Substitutions in a minibinder against a tail assembly chaperone

Target, a tail assembly chaperone E/41/14-like protein from Fastidiosibacteraceae (possibly one domain of it): MKVTLRNKVKLTSGEQTNVIHFREPTRGDLKAVANIDNDIAKEDMLISRLTGISIASLDDVVMADSAKLQQGLSEITDADYDPKPITN

Starting binder, 70 residues: MRLSEREIREIADGRQPELEEYLRRNPGISSMKVFRAGKRIASKVPNLEDDDKASVAYLYMRRYPALKAQ

Here is the predicted structure of the unmutated complex.
Amino acid sequence: MKVTLRNKVKLTSGEQTNVIHFREPTRGDLKAVANIDNDIAKEDMLISRLTGISIASLDDVVMADSAKLQQGLSEITDADYDPKPITN
Amino acid sequence: MRLSEREIREIADGRQPELEEYLRRNPGISSMKVFRAGKRIASKVPNLEDDDKASVAYLYMRRYPALKAQ
Repeated sequence: MKVTLRNKVKLTSGEQTNVIHFREPTRGDLKAVANIDNDIAKEDMLISRLTGISIASLDDVVMADSAKLQQGLSEITDADYDPKPITN
Repeated sequence: MRLSEREIREIADGRQPELEEYLRRNPGISSMKVFRAGKRIASKVPNLEDDDKASVAYLYMRRYPALKAQ
């Protein structure tokens, strides 16, 4: 799943890009964040794991782009998520 | 056309009572559920683009810690 930001972010690879790709979460991803009590920190860690955006870079993401990342996380974690594109 | 940060705040402020009612009915929910509820509330605003709906919902999610402390 692709999310396009207005601003570039830094990936853990060192690449700077505004084109963000979410992979589908695994049980391992959900287990990795299960013990994080703070909901914001938990969601940031999950976003970082699924997109490759570094945690440090997430702290610098402006509100409008943060909303797009949160929407992407909401969609990819929805029980009804369909990874098979119907069009395009 | 994308809205400014101020315009997003004004929309969120105007519908915050709806969010607060939802939170009263659903105590202790996750911030992701608050985001999804905020998206539903923002969807009631006519002519709001999807990115701006997400911005309103995100602002509600960021307000949630203070709202649940009340």

The site was a mostly helical surface comprising target Asp39, Ile40 and Glu43, the stretch from Met63 to Thr77, and Arg6 in a loop. The binder met it mainly with helices 2 and 3. All structures were modelled, and all binding effects were computed from them rather than measured. Each mutant was compared with its parent, the best design up to that point.

Computationally, the binder carrying S31A+S55E bound far less favorably than the parent. Binder Ser31 had rested on target Asp39 and made a backbone hydrogen bond to it, while Ser55 had only grazed target Ala64 and Ala67. The mutant had no reliable pose, so the cause remained unclear.

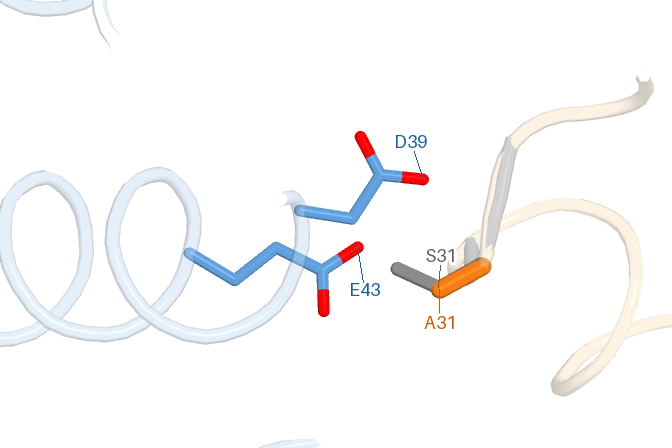
S31A overlaid on the earlier pose near target Asp39 and Glu43, with the old side chain gray, the new one orange and target residues blue. Throughout, dashed lines are the polar contacts of just the one model drawn; the description keeps to bonds found in a majority of the models.

With A54I+S55Q, predicted affinity improved. Both substitutions enlarged small side chains on helix 3. Ile54 kept alanine's contact with target Ala67 and also reached Lys68 and Gln71, while Gln55 settled against target Ala64 and Ala67. Together they probably filled spare room along the target helix. This mutant became the parent.

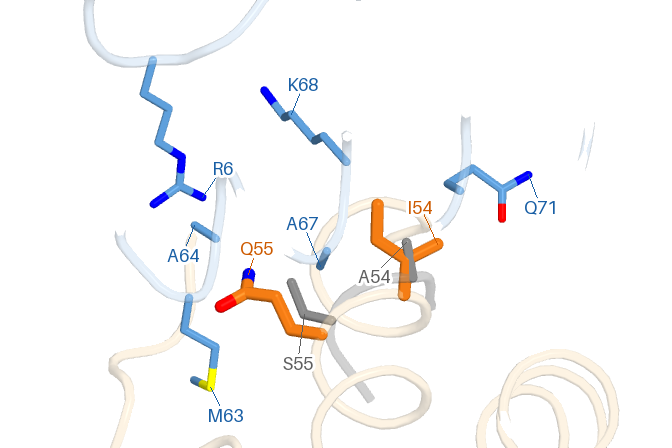
A54I+S55Q with target Ala64, Ala67, Lys68 and Gln71.

The M32F complex was predicted to bind much less tightly than the parent. Met32, on helix 2, had lain against target Leu73 and Ser74 and made a backbone hydrogen bond to Glu43. Phenylalanine kept only Leu73, and binder Ser31 lost its backbone bond to target Asp39. The rigid ring probably fitted poorly where flexible methionine had sat.

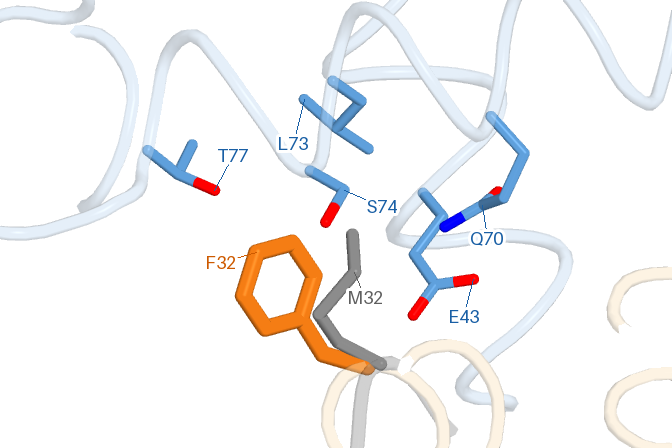
M32F with target Glu43, Leu73 and Ser74.

R36K raised the computed affinity. Arg36, on helix 2, had hydrogen-bonded to target Ser74, including its backbone, whereas lysine hardly reached that residue. The contacts did not explain the gain. R36K was carried into the parent.

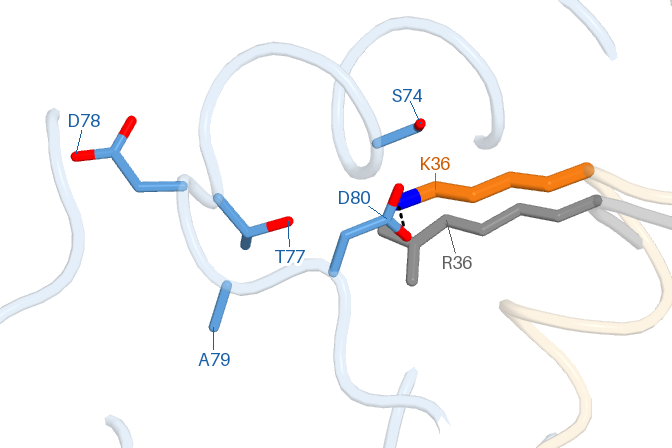
R36K with target Ser74, Thr77 and Asp78.

The modelled interaction of M32L+K39F lost a great deal of strength. The pair put a branched side chain in place of Met32 and removed the amine through which binder Lys39 had hydrogen-bonded to target Gln71. No dependable pose emerged, and either change could have been responsible.

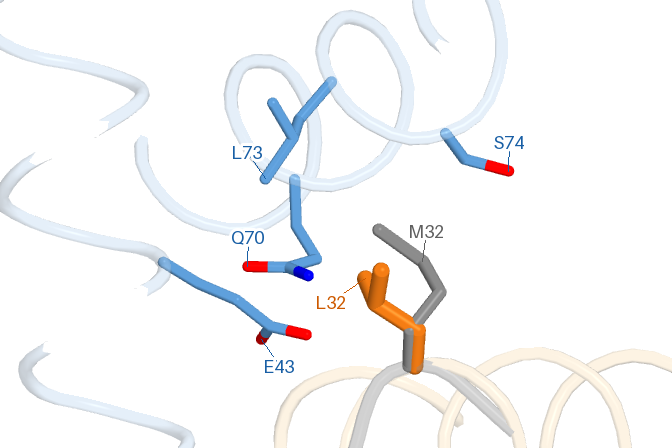
M32L overlaid on the earlier pose near target Glu43, Leu73 and Ser74.

In the calculations, M61K+R62M bound more favorably than the parent. Met61, on helix 3, had simply leaned on target Gln70. Lysine kept that contact, added a hydrogen bond to it and formed a salt bridge with target Glu43. Met62 lay against target Ile40 as arginine had, offering that hydrophobic residue an uncharged partner. Either could have helped, and both entered the parent.

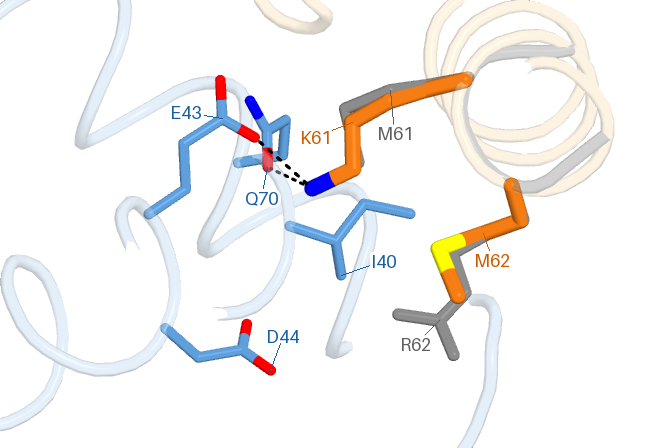
M61K+R62M with target Ile40, Glu43 and Gln70.

For F35S+D51E, predicted affinity fell sharply. Binder Phe35 had covered target Gln70, Gln71 and Ser74, and Asp51 had formed a salt bridge with target Lys68. The mutant could not be placed with confidence. Because glutamate kept the charge, loss of the ring seemed the likelier cause, though this was not isolated.

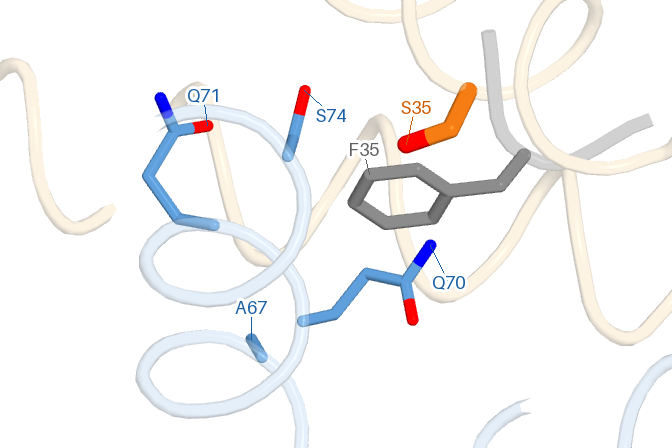
F35S with target Gln70, Gln71 and Ser74.

The K39E+Y58S complex was modelled as binding far less tightly, and its pose was uncertain. The pair reversed the charge facing target Gln71 and removed the helix 3 ring that had spanned target Met63, Ser66, Ala67 and Gln70. Serine was presumably too small to cover that surface.

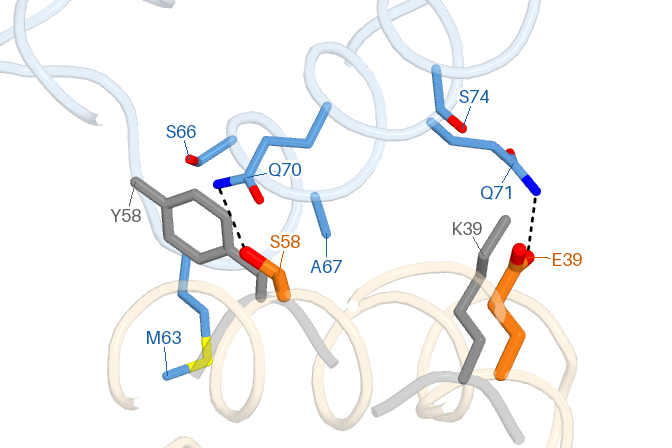
K39E+Y58S with target Met63, Ser66, Ala67, Gln70 and Gln71.

R2V left the computed affinity about level. Arg2, in the binder's N-terminal loop, had touched target Arg6 despite their like charges, and valine scarcely reached it. Lost contact may have offset relieved repulsion. The parent kept Arg2.

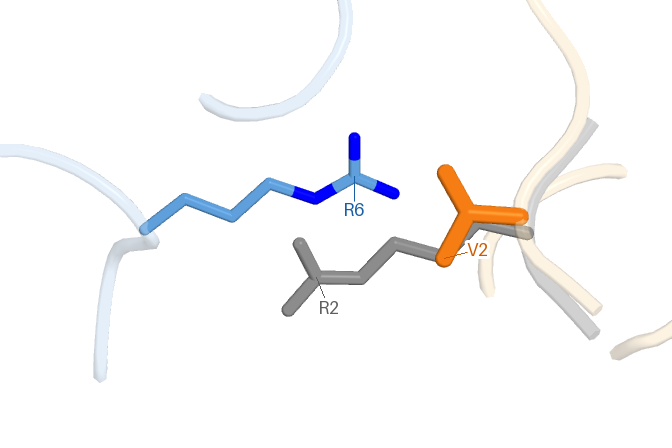
R2V with target Arg6.

The predicted interaction of L59K+K61R weakened greatly. Binder Leu59 had just brushed target Met63, and lysine there made no stable contact. Arg61 retained the salt bridge to target Glu43 but left Gln70. Binder Arg2 and Glu5 also lost their contacts, and new hydrogen bonds from Ser31 and Gln55 evidently did not compensate. Lysine may have suited position 61 because it served two partners at once.

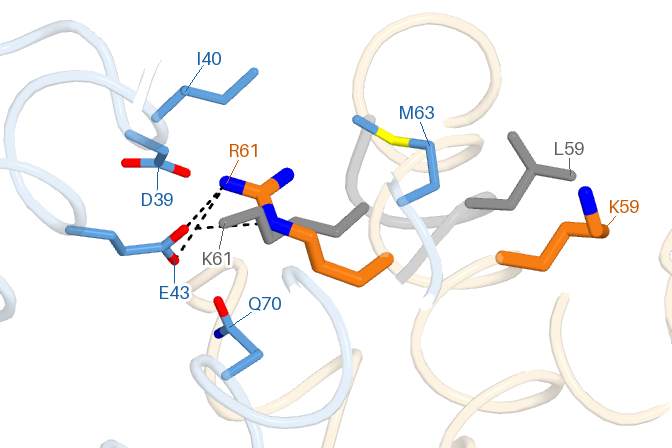
L59K+K61R with target Glu43, Met63 and Gln70.

Computationally, the binder carrying E5K bound less favorably than the parent. Glu5, on helix 1, had rested against target Met63, which lysine only skimmed, and binder Gln55 lost its contact with target Ala67. The charge reversal may have loosened this edge of the interface.

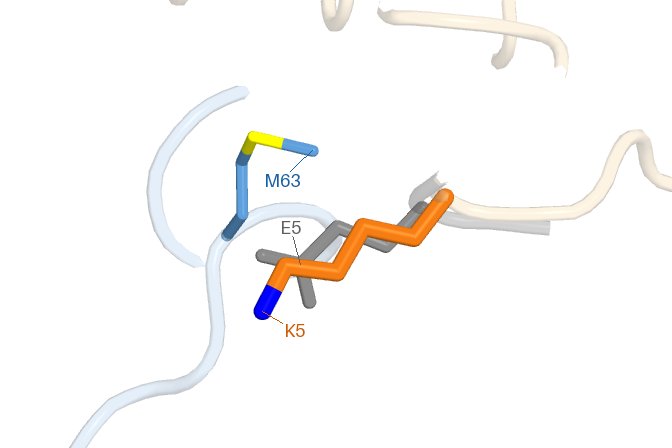
E5K with target Met63.

With S30K+Y58N, predicted affinity dropped steeply. Binder loop position 30 hardly met target Asp39 before or after. Asn58 hydrogen-bonded to target Ser66 and kept Ala67, but gave up Met63 and Gln70, and the salt bridge from binder Asp51 disappeared. As with serine, a small polar group seemed a poor substitute for the ring.

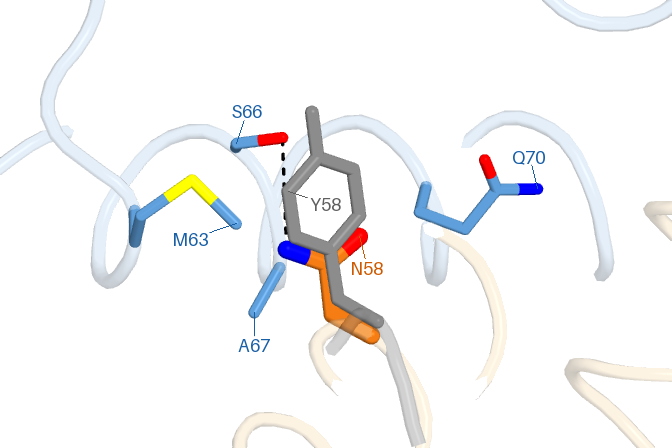
Y58N with target Met63, Ser66, Ala67 and Gln70.

The S31H+K39H complex was expected to bind far less tightly. Binder His31 kept the contacts with target Asp39 and reached Ile40, but lacked the hydrogen bond to Glu43 that serine made in this parent. His39 lost the bond to target Gln71. Binder Met62 and Pro65 came away from target Ile40, suggesting that the bulkier residue at 31 had crowded them out.

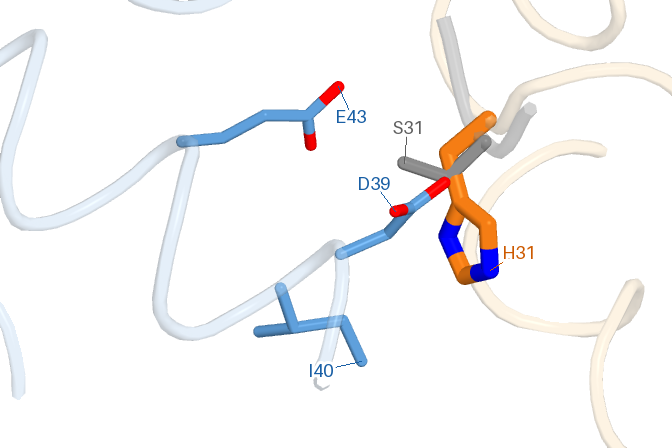
S31H with target Asp39, Ile40 and Glu43.

Q55M lowered the computed affinity. Binder Gln55 had lain across target Ala64 and Ala67, while methionine kept Ala64 and traded Ala67 for Met63. Placement over the two alanines apparently mattered more than added hydrophobicity.

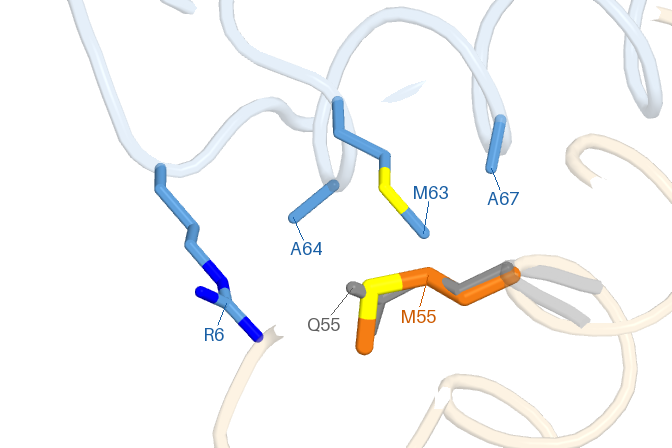
Q55M with target Met63, Ala64 and Ala67.

The modelled interaction of E5L+M32Q was much weaker than the parent's. Binder Leu5 preserved the contact with target Met63. Gln32 kept the backbone bond to target Glu43 and gained a hydrogen bond to Thr77, but left Leu73 and Ser74. Taken with the earlier substitutions at 32, this suggested a need for a side chain both nonpolar and unbranched.

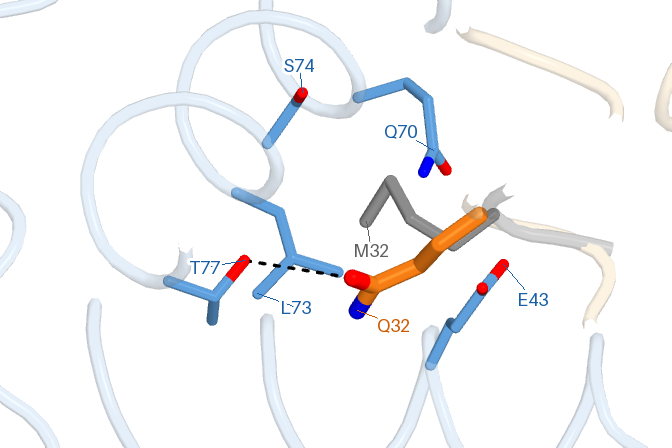
M32Q with target Glu43, Leu73, Ser74 and Thr77.

In the calculations, F35Y+K39W bound far less favorably. Binder Tyr35 retained the ring's contacts and added a hydrogen bond to target Gln71, while Trp39 lost lysine's bond to that residue. Binder Asp51 and Ile54 both let go of target Lys68, and Glu5 left target Met63. Every replacement of Lys39 had fared badly, but always alongside another substitution.

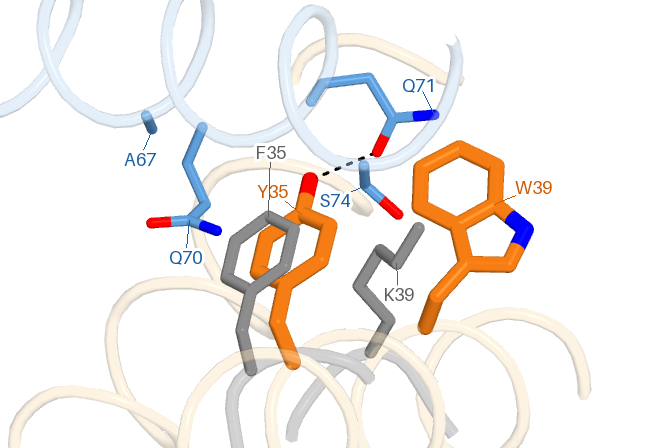
F35Y+K39W with target Gln70, Gln71 and Ser74.

For I54L+P65S, predicted affinity declined. Binder Leu54 held target Lys68 and Gln71 but missed Ala67, perhaps because it branches farther from the backbone than isoleucine. Ser65 touched target Ile40 as proline had. Binder Ser31 and Met32 lost their bonds to target Glu43, despite new links from binder Ser31 and Lys68 to target Asp39.

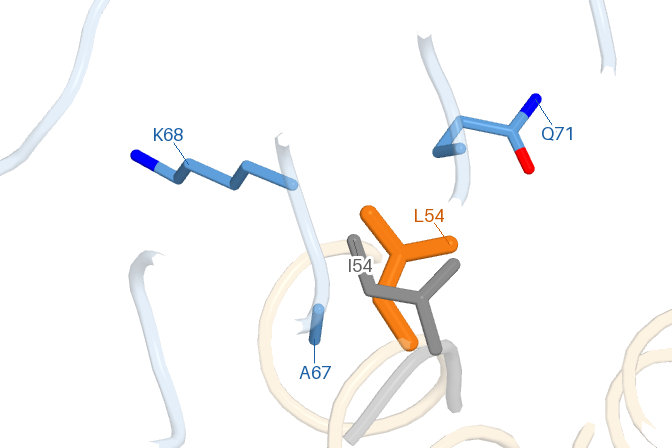
I54L with target Ala67, Lys68 and Gln71.

The S31I+Q55D complex was predicted to bind much less tightly. Binder Ile31 touched target Asp39 and Glu43 without serine's hydrogen bonds, and the shorter Asp55 fell almost clear of target Ala64 and Ala67. Binder Asp51 and Ile54 also lost target Lys68. Both substitutions plausibly contributed.

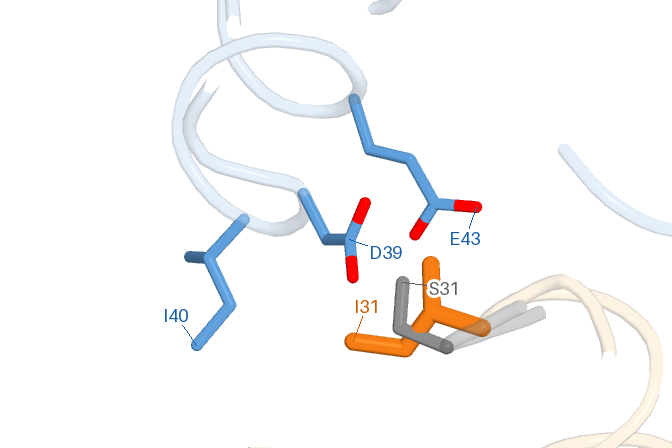
S31I with target Asp39, Ile40 and Glu43.

The best design carried A54I+S55Q+R36K+M61K+R62M. It had a confidently modelled interface and was predicted to bind far better than the start.

Final binder: MRLSEREIREIADGRQPELEEYLRRNPGISSMKVFKAGKRIASKVPNLEDDDKIQVAYLYKMRYPALKAQ

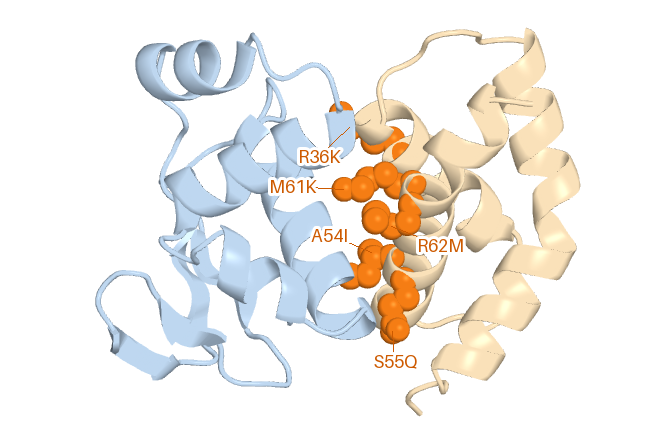
The final complex, with the target pale blue, the binder pale orange and side chains that differ from the start as orange spheres.

Overall, the predictions favored close coverage of the target helix from Met63 to Ser74. The binder supplied it with aromatic rings at 35 and 58, isoleucine at 54, glutamine at 55 and flexible, nonpolar methionine at 32. Around this core, they favored a small hydrogen-bonding residue at 31 beside target Asp39 and Glu43, lysine at 61 bridging target Glu43 and Gln70, and methionine at 62 against target Ile40. Binder Lys39 paired with target Gln71 and binder Asp51 with target Lys68. Lysine was preferred to arginine at 36, and position 2 tolerated valine.

The predictions disfavored shrinking either ring, adding bulk at 31, replacing Met32 or Lys39, and placing lysine at 5 or methionine at 55. Extra hydrogen bonds did not rescue mutants that lost packing. The evidence was firmest for positions 5, 32, 36 and 55, where single substitutions shifted the predicted affinity, while the other preferences were inferred from pairs.